Q: How does a small binder grip a site where greasy side chains lie among charged ones, beside a strand whose backbone offers hydrogen bonds?

The target is an autophagy-related protein: MPSLKDEVSFENRVAETHKIRSKYPNRIPVVCERANRSNLPIIEKKKFLVPMNMLVGEFKFILHQHINQSAYGSNMKLFRERTIYLFVNNIVPKTGLLMQDLYEMYKDEDGYLYMEYSCESCLG

The starting design is a 64-residue minibinder: SEEQLREVYEFIRDLEEEAGEEFDMFHIYDEKQRRPGLLILADEKQKKYVKKQLKKYDVPVEIA

In silico complex, binder last:
């Protein structure tokens, strides 16, 4: 599946995040995509806008729910119980951090925070 | 509800086909209701229509 960076030009991504951050200054724009080696479902709508004071652990829970909802036409109940790992800059962030902390540390030049999800504890 | 959220996704997809363009959409967390929701970016002429059509779903929706 093509990533957001493959689908949308850098200039358009910057314009998007600039507009979103201006309108919602207390929220963090996140793009969460499946790691290439994972067999988890691909989430159809991969952009998130979350409170800056949300814990990383809270985001993981919400993402898990969205992965289950994105599995159209398949019996993906098995994945509800699997551990899902989130990665930022190829590391697993501590669940006690705030999403704002991750944003300040790892935001992309386009203004999005890019994360990957996988069923494996390393990206390989 | 998960079923209602999926129905909203299907409805949005139908609207996108009708309009010939994709809506920008973000998953959000509605802090007042403490549950997942959607933020849909729509231009001024589409806001009323989209808001009206989505009222029937029990899903937090913001339109910007």
């Amino acid at each position: 599946m093509p990533s957001l960076k493959d689908e949308v030009s850098f200039e358009n991504r910057v314009a998007e995040t600039h507009k979103i951050r201006s309108k919602y200054p207390n929220r963090i724009p996140v793009v969460c995509e499946r790691a290439n080696r994972s067999n988890l479902p691909i989430i159809e709508k991969k952009k998130f806008l979350v409170p800056m004071n949300m814990l990383v652990g809270e985001f993981k829970f919400i993402l898990h729910q969205h992965i289950n909802q994105s599995a159209y036409g398949s019996n993906m109940k098995l994945f509800r119980e699997r551990t899902i790992y989130l990665f930022v800059n190829n590391i697993v962030p501590k669940t006690g951090l705030l999403m704002q902390d991750l944003y300040e540390m790892y935001k992309d030049e386009d203004g999005y925070l890019y994360m990957e999800y996988s069923c494996e504890s390393c990206l390989g | 509800s998960e079923e209602q959220l999926r129905e909203v996704y299907e409805f949005i997809r139908d609207l996108e086909e009708e309009a010939g363009e994709e809506f920008d959409m973000f998953h959000i967390y509605d802090e007042k209701q403490r549950r997942p929701g959607l933020l849909i970016l729509a231009d001024e002429k589409q806001k009323k229509y989209v808001k009206k059509q989505l009222k029937k779903y029990d899903v937090p929706v913001e339109i910007a």

A: It lays its first strand along the target's strand, with its first helix alongside. All structures and binding outcomes here are computed, not measured, and may be mistaken. Each variant changes the parent, meaning the best binder so far.

Q: In the first helix, Leu5 grazes target Gln69 and Arg6 rests on target Tyr72; loop residue Glu62 pairs with target Arg27. Do Leu5 to Phe, Arg6 to Leu and Glu62 to Leu reduce affinity?

A: Yes, predicted affinity drops sharply. No reliable bound arrangement emerges, so blaming the lost charges is only a guess.

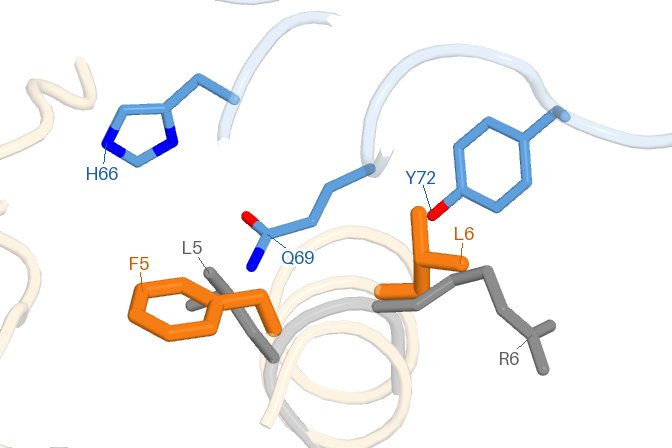
Arg6 to Leu and Leu5 to Phe, overlaid on the parent's pose near target His66, Gln69 and Tyr72, with old side chains gray, new ones orange and target residues blue. Each close-up shows one of several predicted models, with close polar atoms joined by dashes; only those that persist from model to model count as bonds in the text.

Q: In the first strand, His27 hydrogen-bonds to the backbone of target Lys45, and Ile28 touches target Leu49. What is expected from His27 to Tyr with Ile28 to Phe?

A: Likely weaker binding. Tyr27 keeps the strand pairing but loses that hydrogen bond. Phe28 reaches target Tyr24 and Arg27, perhaps displacing binder Glu62, whose salt bridge disappears.

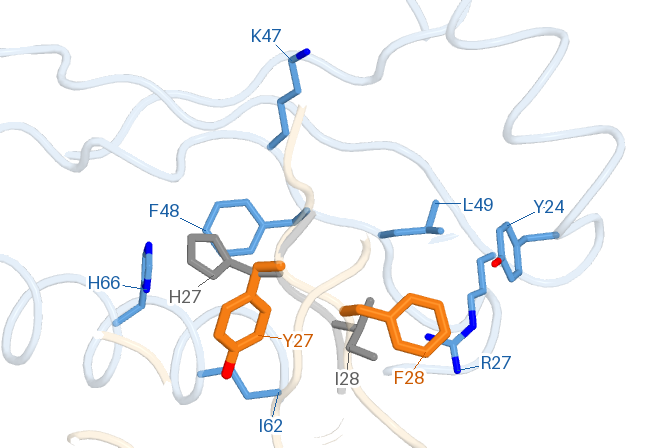
His27 to Tyr and Ile28 to Phe, with target Tyr24, Arg27, Phe48 and Leu49.

Q: Helix residue Tyr9 brushes target His66. Tighter, looser or the same with Tyr9 to Phe, Ile28 to Tyr and Glu62 to Thr?

A: Looser, by prediction. Phe9 meets target Lys45, and Tyr28 reaches target Tyr24 and Arg27. Binder Glu31 takes over the salt bridge to Arg27, apparently without making up for the changes.

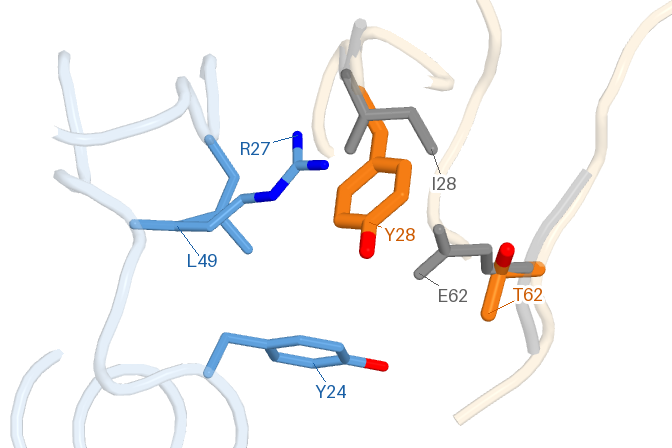
Ile28 to Tyr and Glu62 to Thr, with target Tyr24, Arg27 and Leu49.

Q: Loop residue Asp24 pairs with target Lys47 but sits near target Glu16; Pro36, in the second strand, has no lasting contact. How does affinity respond to Asp24 to His with Pro36 to Arg?

A: Predicted affinity falls steeply, with no dependable pose. Losing the salt bridge may outweigh relieving the repulsion, or replacing proline may disturb the fold.

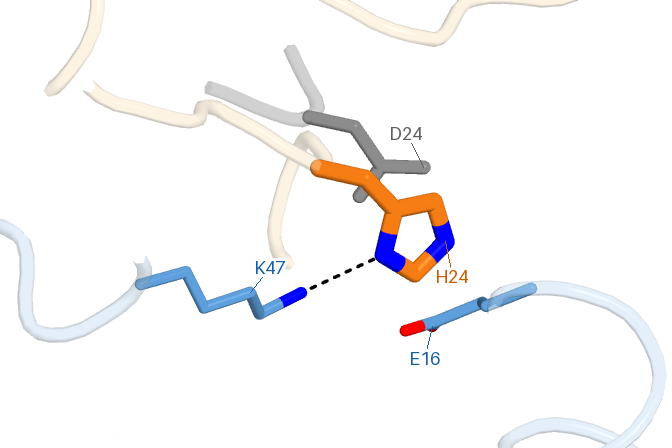
Asp24 to His, with target Glu16 and Lys47.

Q: Strand residue Tyr29 lies against target Met54 and Ile62. Do Ile28 to Val, Tyr29 to Trp and Glu62 to Asp make a weaker binder?

A: Yes, a weaker one is predicted. Each change keeps the chemical class but alters size, and the pose is too uncertain to show which matters.

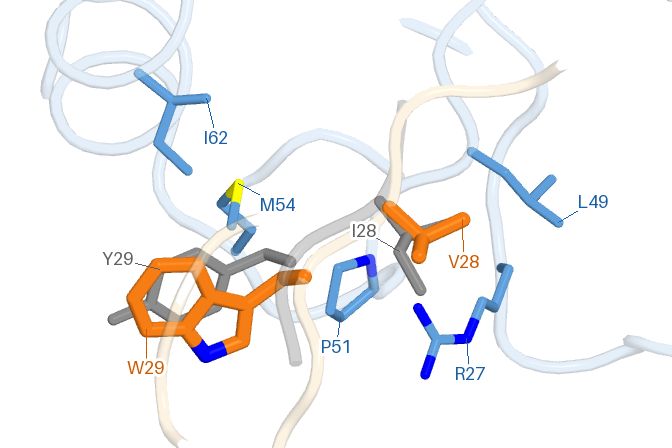
Tyr29 to Trp and Ile28 to Val, with target Leu49, Met54 and Ile62.

Q: Should we expect improvement from Arg6 to Lys, beside target Tyr72, and Asp14 to Lys, at a helix position without steady contact?

A: No, expect no meaningful change. Lys6 only skims Tyr72, so keeping a long, positive side chain may suffice. The starting design remains the parent.

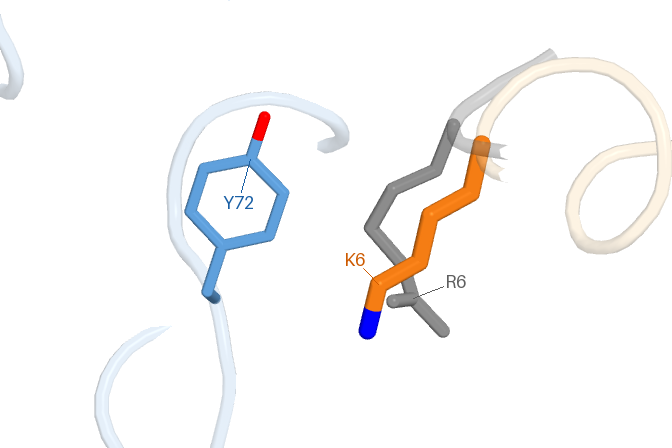
Arg6 to Lys, with target Tyr72.

Q: Leu39, in the second strand, touches target Tyr24, and terminal Ala64 touches target Lys23 and Tyr24. Do Leu39 to Ile and Ala64 to Met reduce affinity?

A: Yes, computed affinity decreases. Ile39 keeps its contact, while Met64 lies against target Lys19, Ile20 and Lys23. Binder Glu62 switches from target Arg27 to Lys23, suggesting an unhelpful shift of the tail.

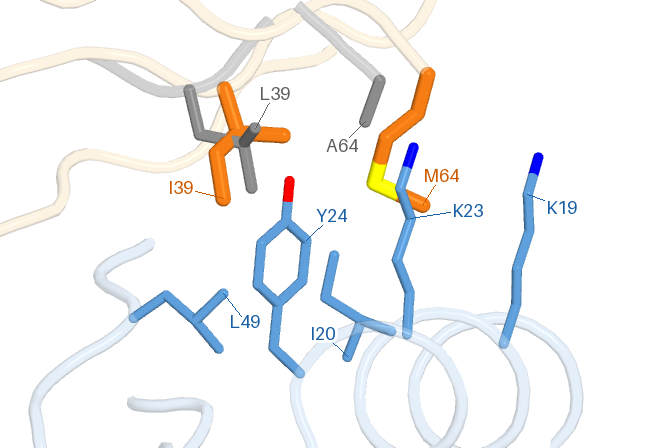
Ala64 to Met and Leu39 to Ile, with target Lys19, Ile20, Lys23 and Tyr24.

Q: Helix residue Arg13 forms a salt bridge with target Glu44. How should Arg6 to Glu, Arg13 to Lys and Glu62 to Ala compare with the parent?

A: Binding is predicted to be greatly impaired, with no trustworthy pose. Reversing one charge and removing target Arg27's partner could both contribute.

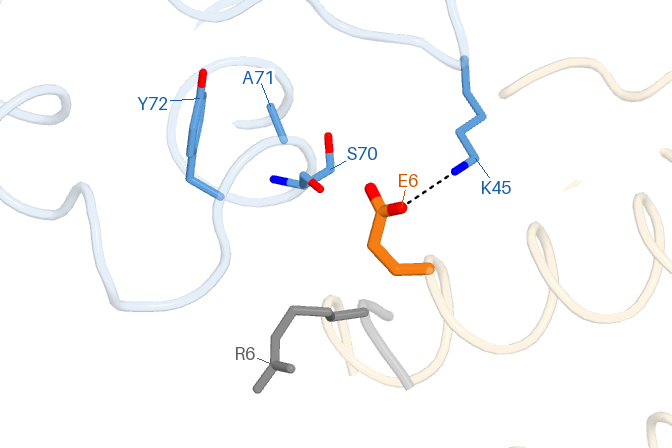
Arg6 to Glu, with target Lys45, Ser70 and Tyr72.

Q: Helix residue Glu2 touches target Gln69. Strand residue Phe26 sits among target Ile20, Lys47, Phe48, Leu49 and Tyr112. What is the verdict on Glu2 to Phe with Phe26 to Trp?

A: Tighter, as modelled, and this becomes the parent. Trp26 also reaches target Pro29, while Phe2 adds target Gln65 and His66. The larger ring plausibly fills the greasy pocket better, though either change could supply the gain.

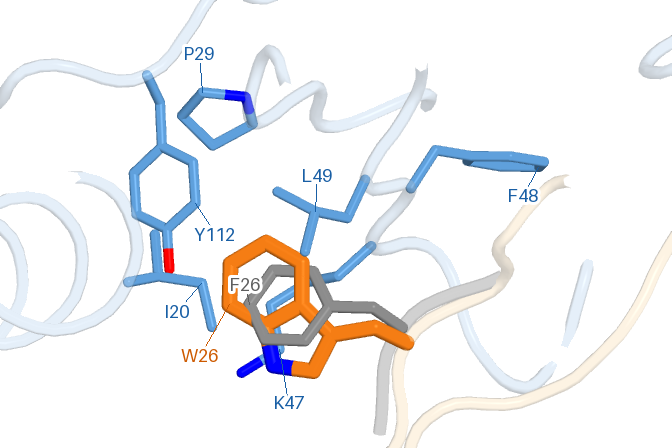
Phe26 to Trp, with target Ile20, Pro29, Leu49 and Tyr112.

Q: Loop residue Glu31 leans on target Pro51. What happens with Glu31 to Phe plus Arg6 to Leu?

A: Predicted affinity falls a long way. Phe31 still meets Pro51, Leu6 still meets target Tyr72, and binder His27 gains a hydrogen bond to target His66. These contacts don't explain the decline.

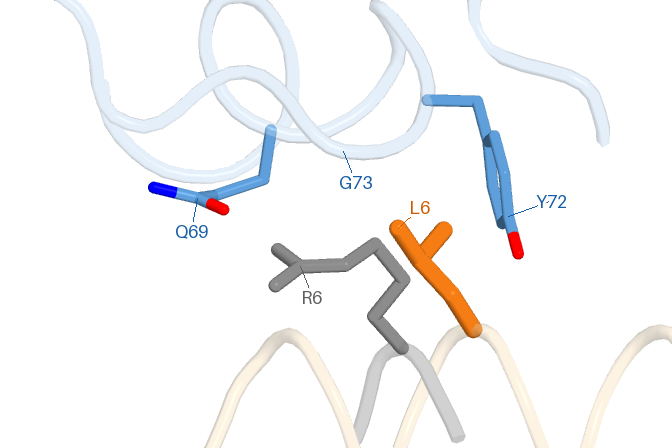
Arg6 to Leu, with target Gln69, Tyr72 and Gly73.

Q: Strand residue Met25 lies along target Lys45. Is the binder weaker with Met25 to Glu and Glu31 to Tyr?

A: Yes, much weaker in the prediction, and its placement is uncertain. Both variants with a ring replacing Glu31 fare badly, hinting that the acid is useful.

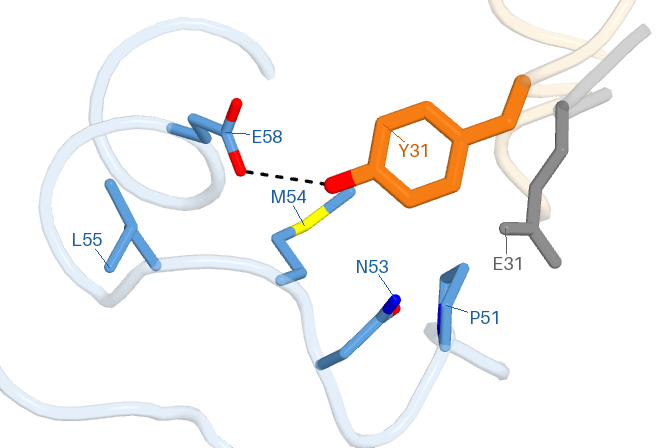
Glu31 to Tyr, with target Pro51, Asn53 and Met54.

Q: Phe2 covers target Gln65, His66 and Gln69. Would Phe2 to Val, Met25 to Glu and His27 to Phe improve binding?

A: No, expect a large decline. Val2 keeps only Gln69, and Phe27 loses the hydrogen bond to target Lys45. Glu25 pairs with that lysine, but binder Glu16 stops doing so. Reduced packing may thus go uncompensated.

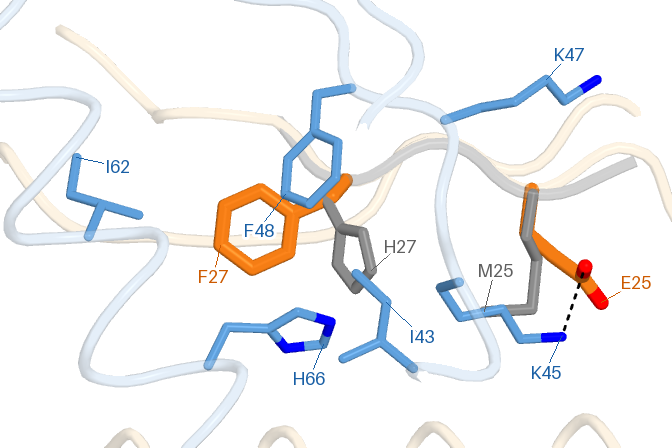
His27 to Phe and Met25 to Glu, with target Lys45, Phe48 and His66.

Q: Arg6 and Leu39 rest on target tyrosines, while loop residue Glu22 has no steady partner. Do Arg6 to Trp, Glu22 to Gln and Leu39 to Val reduce affinity?

A: Yes, predicted affinity decreases greatly. Trp6 leaves target Tyr72 for Gln69 and Ser70, and Val39 adds target Leu49. Binder Glu62 trades its salt bridge for a hydrogen bond to target Tyr24. That trade, or losing the arginine's charge, may be costly.

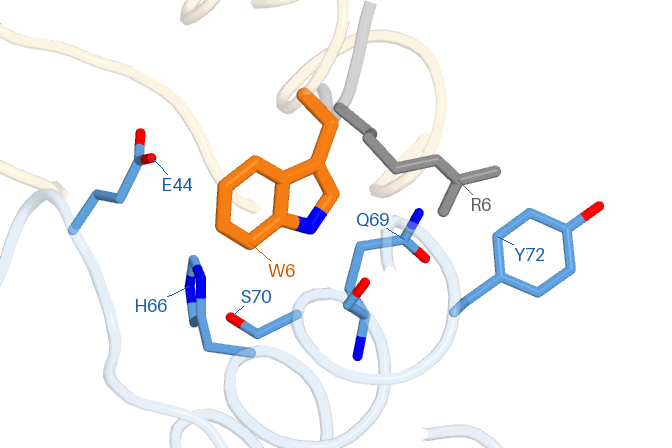
Arg6 to Trp, with target Gln69, Ser70 and Tyr72.

Q: Trp26 occupies the pocket, and His27 touches target Lys45, Phe48 and His66. What is expected from Trp26 to Tyr with His27 to Tyr?

A: Binding is likely comparable, so the parent stays. Tyr26 loses target Pro29 but hydrogen-bonds to target Tyr112, possibly compensating. Tyr27 preserves the packing and strand pairing, which casts suspicion on Phe28 in the earlier Tyr27 variant.

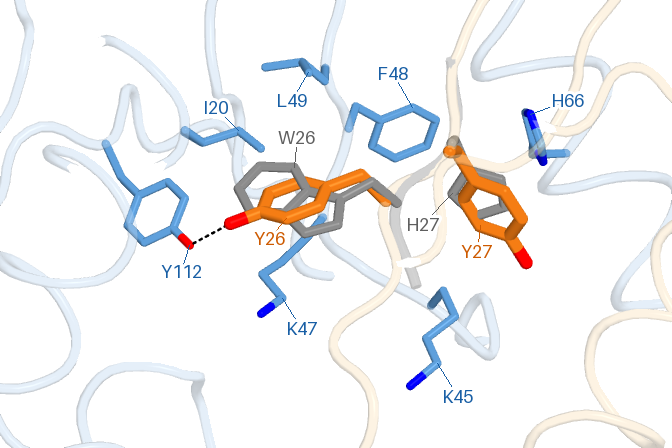
Trp26 to Tyr and His27 to Tyr, with target Phe48, His66 and Tyr112.

Q: Helix residue Glu7 has no steady contact, loop residue Phe23 grazes target Lys45, and Ala64 now only brushes target Lys23 and Tyr24. Your verdict on Glu7 to Leu, Phe23 to Ile and Ala64 to Pro?

A: Tighter, by prediction, and all three carry forward. Pro64 settles against target Lys23, while Leu7 and Ile23 gain no contacts. Proline may stiffen the tail, but its contribution isn't isolated.

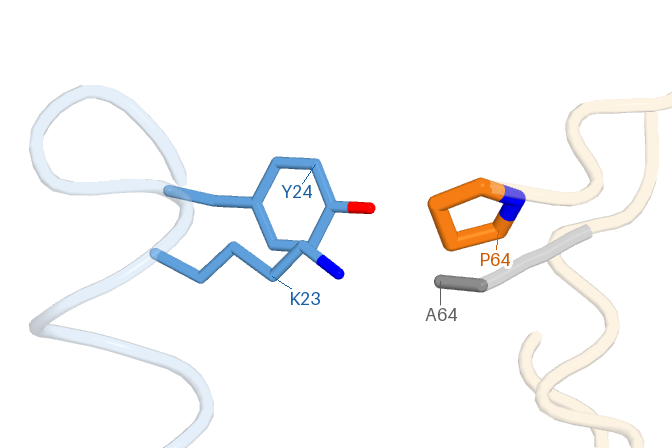
Ala64 to Pro, with target Lys23 and Tyr24.

Q: How does affinity respond to Asp14 to Glu, off the interface, and His27 to Asn, beside target Lys45?

A: Predicted affinity holds steady, and neither is kept. Asn27 hydrogen-bonds to the backbone of target Lys45 and Lys47 and still touches target Phe48 and His66, so a ring seems optional here.

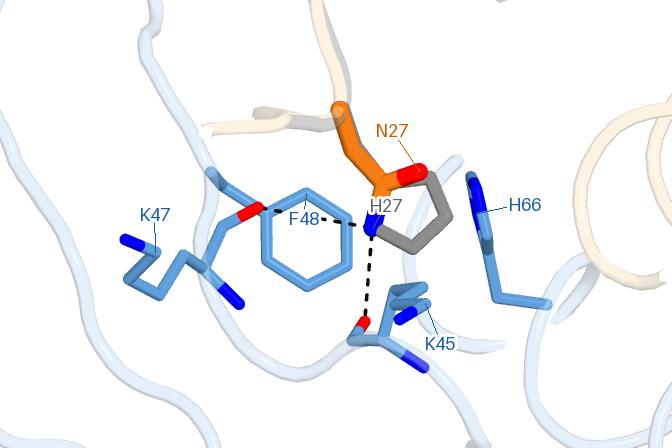
His27 to Asn, with target Lys45, Lys47, Phe48 and His66.

Q: Neither Glu22 nor Leu54, in the second helix, steadily touches the target. Do Glu22 to Lys and Leu54 to Ala weaken binding?

A: No, it is predicted to be stronger, making this the parent. Lys22 just grazes target Glu44 and Lys45, and Ala54 gains no contact. Binder Leu5 takes over target Gln65 and His66 from Phe2, which gains target Asn68, while binder Arg13 loses its salt bridge. The first helix may sit better, but the cause is unclear.

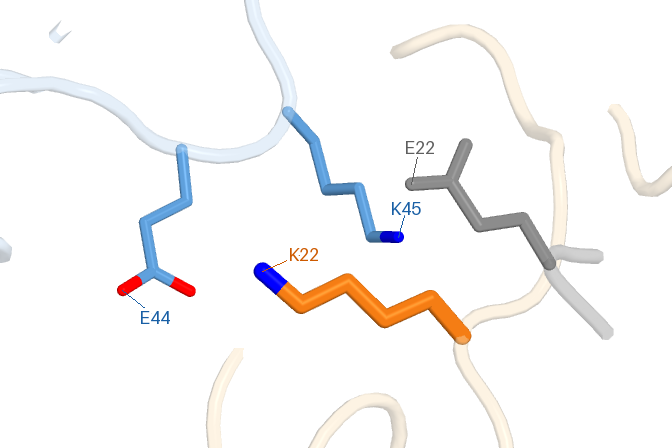
Glu22 to Lys, with target Glu44 and Lys45.

Q: Arg6 now touches target Gln69, and Trp26's pocket contacts include target Glu16. Should Arg6 to His with Trp26 to Asp improve binding?

A: No, expect a severe decline, with no credible pose. Aspartate probably leaves the greasy pocket underfilled and puts a negative charge near that glutamate, though His6 may contribute too.

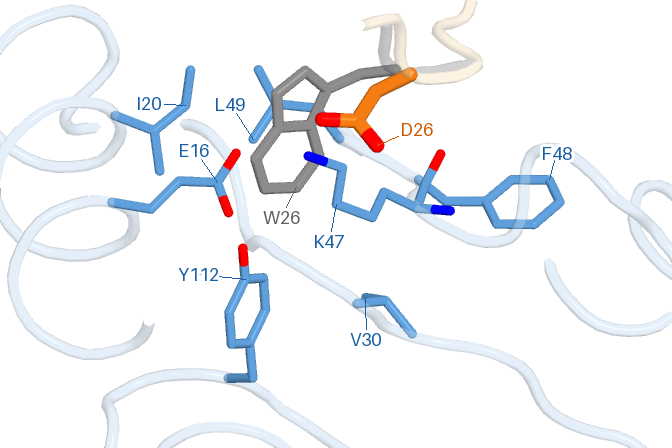
Trp26 to Asp, overlaid on the parent's pose among target Glu16, Ile20, Leu49 and Tyr112.

Q: Which design comes out best overall?

A: The one carrying Glu2 to Phe, Glu7 to Leu, Glu22 to Lys, Phe23 to Ile, Phe26 to Trp, Leu54 to Ala and Ala64 to Pro. It is predicted to bind far better than the start, with a confidently modelled interface.

Its sequence is: SFEQLRLVYEFIRDLEEEAGEKIDMWHIYDEKQRRPGLLILADEKQKKYVKKQAKKYDVPVEIP

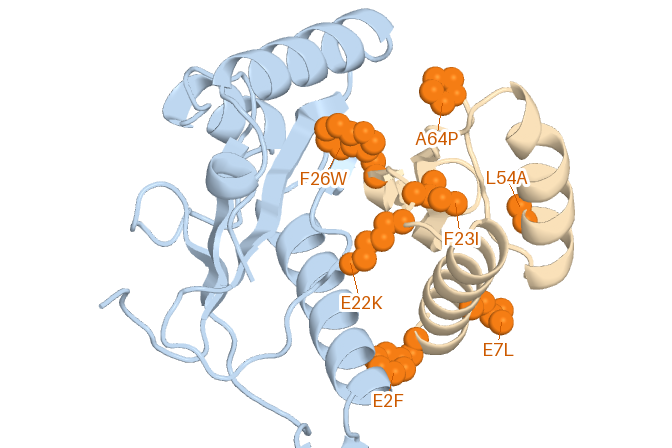
The whole final complex, with the target pale blue, the binder pale orange and side chains that differ from the start as orange spheres.

Q: What does this target want from a binder?

A: The predictions favor a strand paired with target Lys47 and Leu49, carrying a large aromatic at binder position 26. Position 27 accepts His, Asn or, alongside Tyr26, Tyr. Nearby, binder Met25 covers target Lys45 and Tyr29 covers target Met54 and Ile62. At the edges, the favored binder has bulky Phe2, compact Pro64, a positive side chain at 6, and Asp24 and Glu62 pairing with target Lys47 and Arg27 respectively.

They disfavor an acid at binder position 25 or 26, rings at 28 or 31, and loss of either of those salt bridges. Every variant combines changes, so each single-position preference remains an inference.